# Fitting a Minibinder to a CesT Family Chaperone

How can a small protein cover a β-sheet on which greasy side chains sit next to polar and charged ones? Burying hydrocarbon is generally favorable, but a polar group that loses its water needs a new partner. That is the problem posed by this target, a Tir chaperone (CesT) family protein from Succinivibrionaceae.

Target sequence: MAGITTVVDPEVVRRELYRFAKRIGMENIPAFDENNALTFGVDGAKLSFELNADRTYLAVGYAVTPEISEVDHYLRIALAKTKYSGGFVYSASYVDPLIIFTTQLPNPSISAENFEKILFGFIKLWNEVKHGNQN

Starting binder: SKEKSEKQLLRLFEKNKDKFTEREIKAFEKAYKILDGIDEKDPAFSNLLAALSAYVRYSGSGDGDDPDYARLN

Structure prediction before any mutation:
């Protein structure tokens, strides 16, 4: 049992995602694809969950399409930083035309409660980038 | 491993390639070259890998009325 507890169980992820969906008022969640990943829309953004290839962590992504702005310089500066927030480590990348925030959850951190915290952490980070705030 | 992760990402991209614009294909290819040049021990590798997977899933999922859409209160 001890060696198995370091590998993320897709069924545990699916159960916690279902609980997460109920907490945020979703009627349904998509099925996992062949790579143990799923994606759905949240207020014009896309939220994605994917087990890495070795099943050692769950990657969570939040992709947004920024409005065209002369503040791209400040967005690029903000995107260069790794950020700690609420007990999670967030990263941001730009892949034209999307800004994509990511965080990674090891097995002990996989829970509906943490998915909700992370979602609102993503929303907070995006708002900070839009307004050019420092952390 | 790096090789396994990149192979999985490329398979996802190829499976969904017909759903991408030329602009999106170029953006993916540029970012993939960066990913491939990052040491797997560097946290930047796993961060960019996750971002590229999300990118492909965003573009490949379509932007029509998704029944799984969530509205936050």

The 73-residue binder lays helix 3 across the target's sheet, with helices 1 and 2 at the margins and a short strand in its tail beside the sheet's edge. Every structure here is predicted, and every binding outcome is inferred from those models rather than measured. Each variant is made from the running best and compared with it, and substitutions always refer to the binder.

## Helix 3 and the tail

Q: What does Ser46Ala do, early in helix 3?

A: Computed binding goes up. Serine hydrogen-bonds to target Gln104, whereas alanine only grazes that residue and target Tyr57. The contacts do not explain the gain, though alanine's greater preference for helices may contribute. This variant becomes the running best.

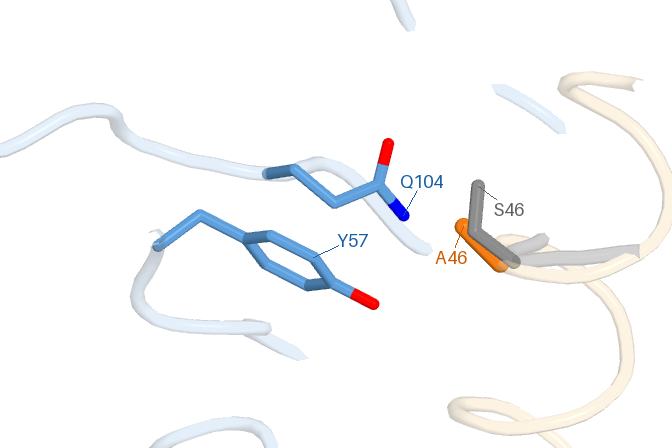
Ser46Ala beside target Tyr57 and Gln104, with the old side chain in gray, the new one in orange and target residues in blue. Only one of the repeated predictions is pictured each time, with dashes for its possible hydrogen bonds; a bond that most other predictions lack is treated as absent in the text.

Q: How does Ala54Asp/Gly62Asp fare, in helix 3 and the following loop?

A: It is a poorer predicted binder and is set aside. Ala54 lightly brushes target Ser48 and Ile100. Aspartate hydrogen-bonds to the serine and presses against the isoleucine, but brings its negative charge near target Glu50. Asp62 finds no lasting partner. Repulsion at position 54 is a plausible cause, although neither substitution is tested alone.

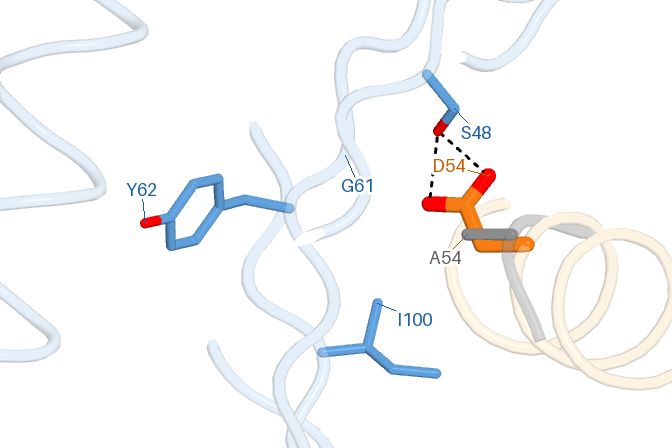
Ala54Asp with target Ser48, Gly61, Tyr62 and Ile100.

Q: What follows from Arg71Glu, a charge reversal in the tail's strand?

A: Predicted binding stays about the same. Either side chain only skims target Asp43, which suggests that charge matters little here in this pose. The running best keeps arginine.

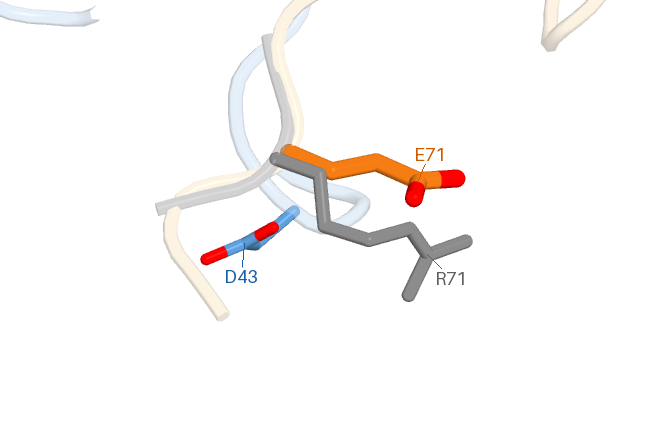
Arg71Glu near target Asp43.

Q: What about Ala50Glu in helix 3?

A: This variant is expected to be a weaker binder. Alanine rests against target Thr102. Glutamate keeps that contact, reaches target Ala59 and hydrogen-bonds to target Ser48, but it also approaches the target's own Glu50. Binder Tyr58 loses its hydrogen bond to target Thr65, while binder Asp66 gains a salt bridge to target Lys46. Placing acid beside acid probably costs more than the new contacts return, so alanine stays.

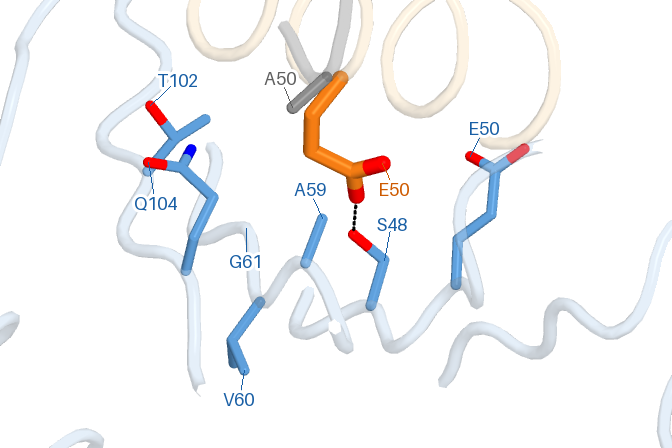
Ala50Glu among target Ser48, Glu50, Ala59 and Thr102.

Q: How does the design respond to Asp68Asn, in the loop before the strand?

A: Computed binding is essentially unchanged. Both residues lie against target Pro30. Asparagine adds a main-chain hydrogen bond with target Gly41, and binder Asp66 forms a salt bridge to target Lys46. These additions bring no clear benefit, and the variant is not kept.

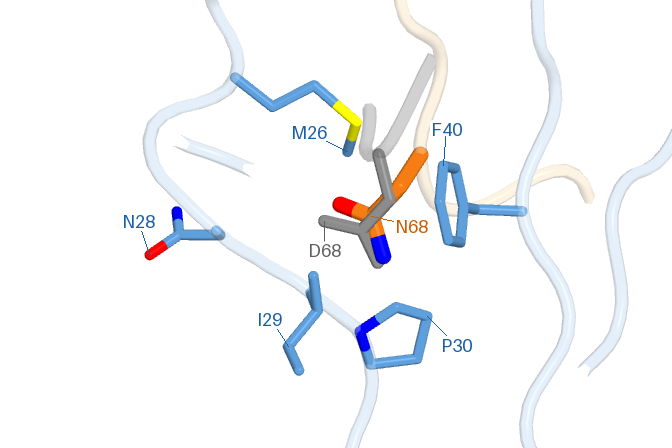
Asp68Asn with target Met26, Asn28, Ile29, Pro30 and Phe40.

Q: What happens with Ser59Tyr, at the end of helix 3?

A: The result is a better predicted binder. Serine has no persistent target contact, while tyrosine reaches target Leu98. Nearby, the backbone of binder Tyr58 gains a hydrogen bond to target Lys46, and binder Ser61 settles against target Thr39. Covering the leucine with an aromatic ring probably extends the hydrophobic interface. Ser59Tyr joins Ser46Ala in the running best.

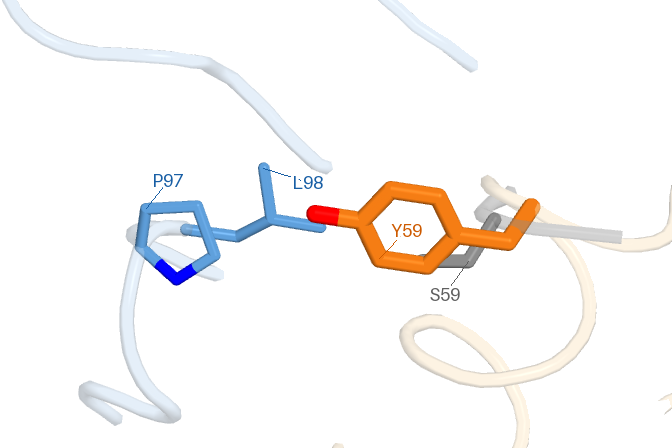
Ser59Tyr beside target Pro97 and Leu98.

## Along the edge of the sheet

Q: What is the effect of Ala31Gly/Ala70Val, in helix 2 and the strand?

A: Predicted binding holds roughly level. Glycine gives up alanine's contact with target Val95. Valine keeps the contact with target Met26, adds target Ile24, Phe40 and Val42, and pairs its backbone with target Gly41 as well as Asp43. A loss may be cancelling a gain, but the pair cannot establish that. Neither is carried forward.

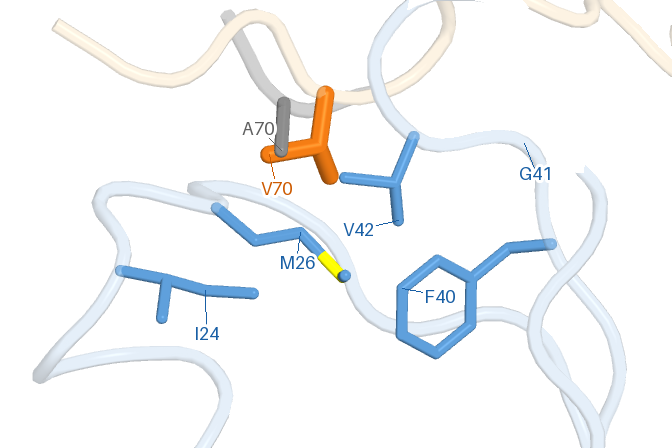
Ala70Val among target Ile24, Met26, Phe40, Gly41 and Val42.

Q: What does Asp68Asn do now that binder Tyr59 is present?

A: It makes little difference to computed binding. Aspartate only grazes target Gly41, whereas asparagine makes a main-chain hydrogen bond with it and lies against target Ile29 and Pro30. Binder Ala70 also meets target Ile24. Extra contacts alone evidently do not guarantee a gain, and the running best stands.

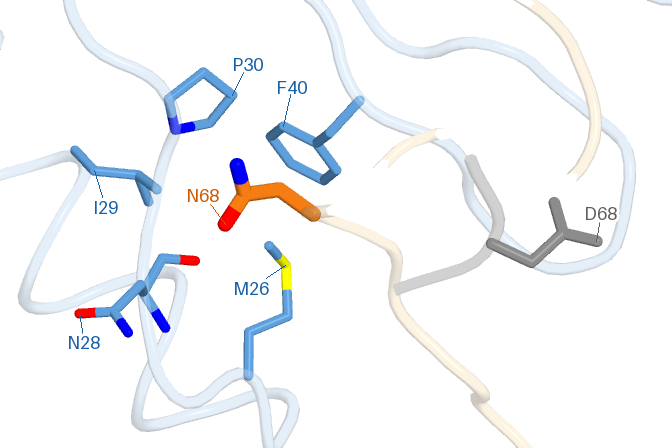
Asp68Asn near target Ile29, Pro30 and Phe40, with the old binder laid onto the new pose.

Q: And Tyr69His, within the strand?

A: The variant is expected to bind about as well. Tyrosine makes only glancing contact with target Met26, Phe40 and Gly41, and histidine sits against Gly41. In this pose, one ring seems to serve as well as the other. Tyrosine remains.

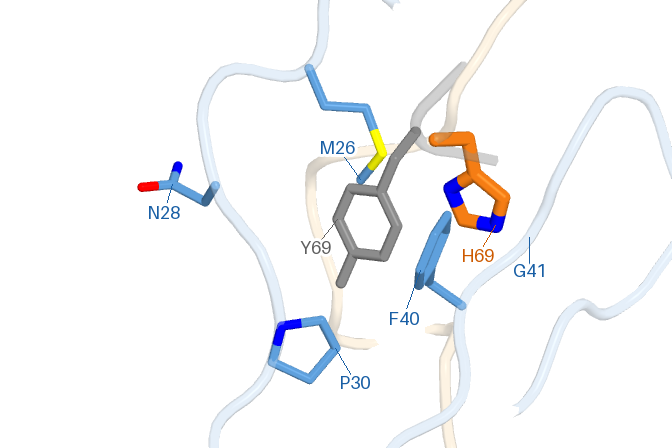
Tyr69His with target Met26, Phe40 and Gly41.

Q: What comes of combining two tail substitutions as Asp68Asn/Arg71Glu?

A: Computed binding goes up, and the pair enters the running best. Asn68 trades aspartate's faint contact with target Gly41 for hydrogen bonds to the backbone of target Ala31 and Phe32, contact with target Asp33 and main-chain pairing with target Thr39. Position 71 moves from skimming target Asp43 to resting on target Gly41. Binder Pro67 gains a backbone hydrogen bond with target Ala31, and binder Ser61 bonds to target Thr39, while binder Ala70 leaves target Met26.

The tail appears to slide into a new alignment. Asparagine's amide can donate hydrogen bonds that aspartate cannot, which may suit that arrangement. Yet neither substitution helps in the variants that carry it alone, so the credit belongs to the combination.

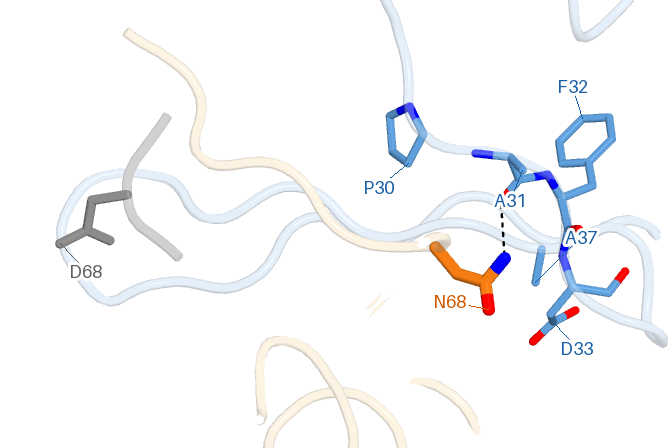
Asp68Asn beside target Ala31, Phe32 and Asp33, with the old binder superimposed on the new pose.

Q: How does Leu72Phe fare, near the tip of the tail?

A: There is no clear change in predicted binding. Leucine nestles among target Ile24, Met26, Phe40 and Val42. Phenylalanine keeps these contacts except for Phe40, and preserves the backbone hydrogen bond with target Gly41. The patch seems to accept either large hydrophobic side chain, and leucine is retained.

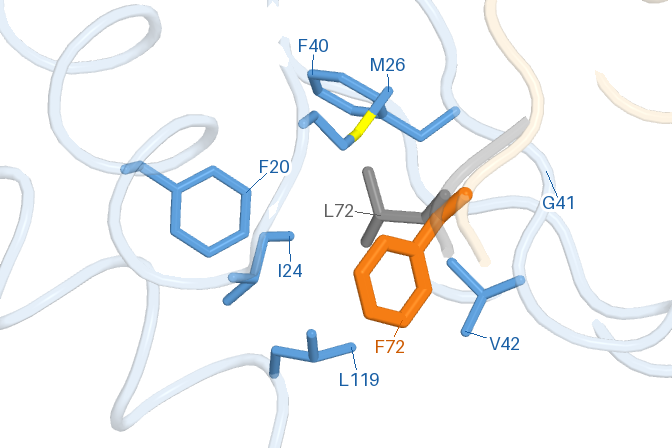
Leu72Phe among target Ile24, Met26, Phe40 and Val42.

## Tyrosines in helix 3 and the strand

Q: What does Tyr55Arg do in helix 3?

A: It gives a poorer predicted binder. Tyrosine lies against target Val95, Asp96, Leu98 and Ile100 and hydrogen-bonds to the Asp96 backbone. Arginine reaches the same hydrophobic residues and bonds to the backbone of Val95 and Asp96. However, binder Tyr59 loses target Leu98, and binder Ser61 loses target Thr39, though binder Arg57 gains target Ala37. A flexible, charged side chain is probably a worse cover for this greasy patch than a ring. Tyrosine stays.

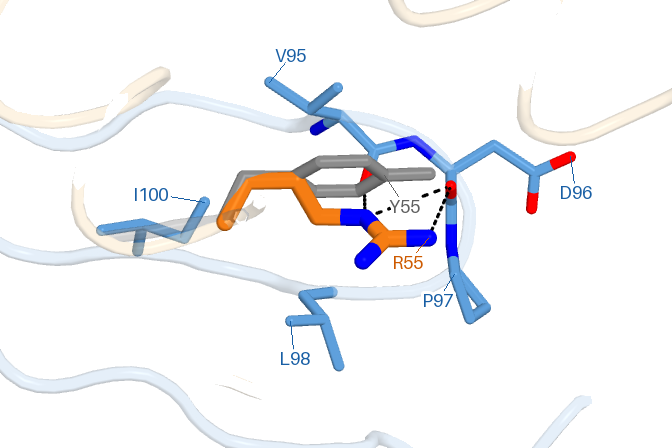
Tyr55Arg with target Val95, Asp96, Leu98 and Ile100.

Q: What about Tyr69Asp in the strand?

A: Computed binding goes down, so the variant is dropped. In the realigned tail, tyrosine spreads across target Thr39, Phe40, Gly41 and Lys46. Aspartate keeps only Gly41, hydrogen-bonding to its backbone. Binder Ala70 returns to target Met26 and Asp43, and binder Ser61 loses its bond to target Thr39, suggesting that the tail slips back. Since histidine is tolerated in the earlier pose, the cost may lie in losing a ring, adding a charge or disturbing the newer alignment.

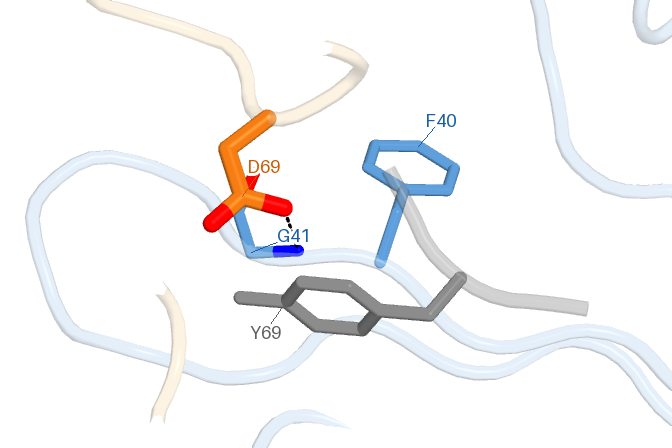
Tyr69Asp beside target Phe40 and Gly41, with the old binder laid onto the new pose.

## The flanking helices and the tip of the tail

Q: How does the design take Lys4Gly in helix 1?

A: Predicted binding is much the same. Lysine leans on target Ala53, and glycine makes no lasting contact, so this peripheral interaction appears dispensable. The running best is unchanged.

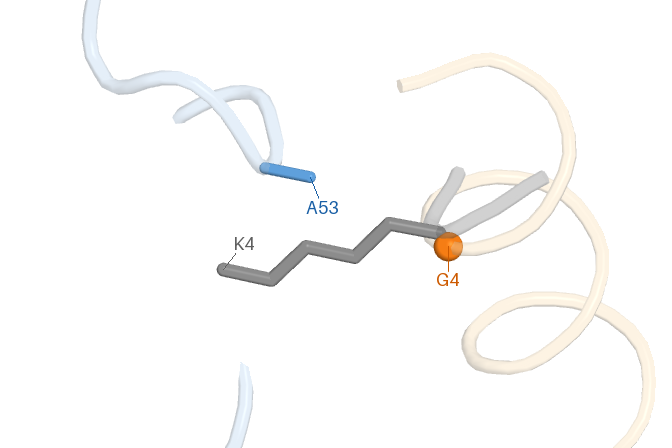
Lys4Gly near target Ala53.

Q: What results from Glu24Gln/Ala27Ser in helix 2?

A: The pair is a comparable predicted binder and is not adopted. Position 24 only brushes the target around Pro97 with either side chain. Ser27 keeps alanine's contact with target Asp96 and adds a hydrogen bond to its backbone, while binder Glu40 comes near the like-charged target Asp54. A bond at the rim may do little more than replace one to water.

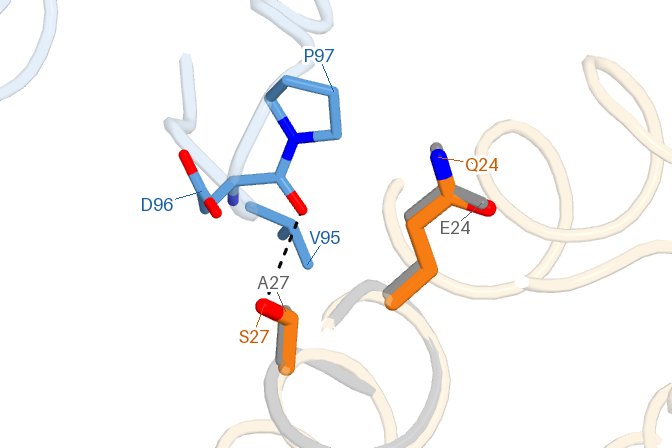
Glu24Gln/Ala27Ser beside target Val95, Asp96 and Pro97.

Q: What happens with Lys4Asn/Leu72Gln, at opposite ends of the binder?

A: A weaker binder is expected, and the running best stands. Asn4 loses target Ala53. Gln72 loses both leucine's hydrophobic patch and its backbone bond with target Gly41, and binder Pro67 no longer pairs with target Ala31. Because glycine at position 4 and phenylalanine at position 72 are tolerated, the polar glutamine is the likelier cause, though no variant isolates it.

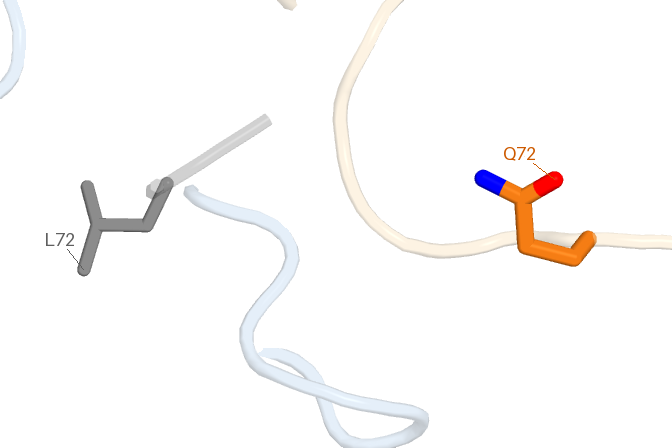
Leu72Gln with the old binder laid onto the new pose and no target residue close enough to draw.

## The interface as a whole

The best design overall carries Ser46Ala/Ser59Tyr/Asp68Asn/Arg71Glu. It is a far better predicted binder than the start, and its interface is modelled with confidence.

Final binder: SKEKSEKQLLRLFEKNKDKFTEREIKAFEKAYKILDGIDEKDPAFANLLAALSAYVRYYGSGDGDDPNYAELN

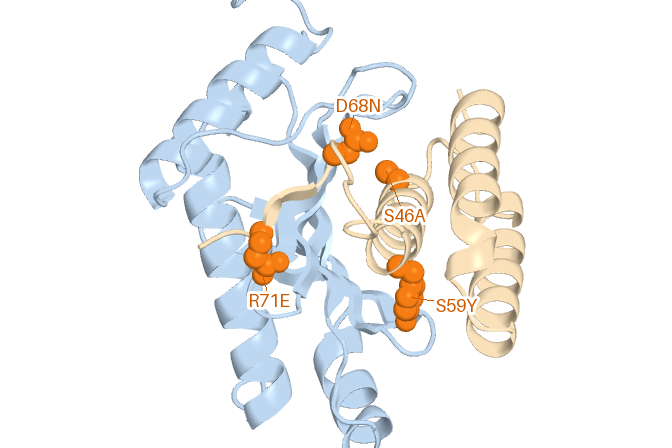
The final complex, with the target in pale blue, the binder in pale orange and side chains that differ from the start as orange spheres.

On helix 3, the predictions favor alanines at positions 46, 50 and 54, followed by aromatic rings. Binder Tyr55, Tyr58 and Tyr59 together cover the patch around target Val95, Leu98 and Ile100. Binder Lys15, Arg23 and Arg57 form salt bridges with the target's acidic residues, although no variant tests them.

In the tail, the predictions favor Asn68 together with Glu71, a backbone paired with target Thr39 and Gly41, a ring at position 69, and leucine or phenylalanine at position 72. Binder positions 4, 24 and 27 appear more forgiving.

The models argue against acids close to target Glu50, arginine in place of binder Tyr55, aspartate in place of binder Tyr69 and, probably, a polar side chain at position 72.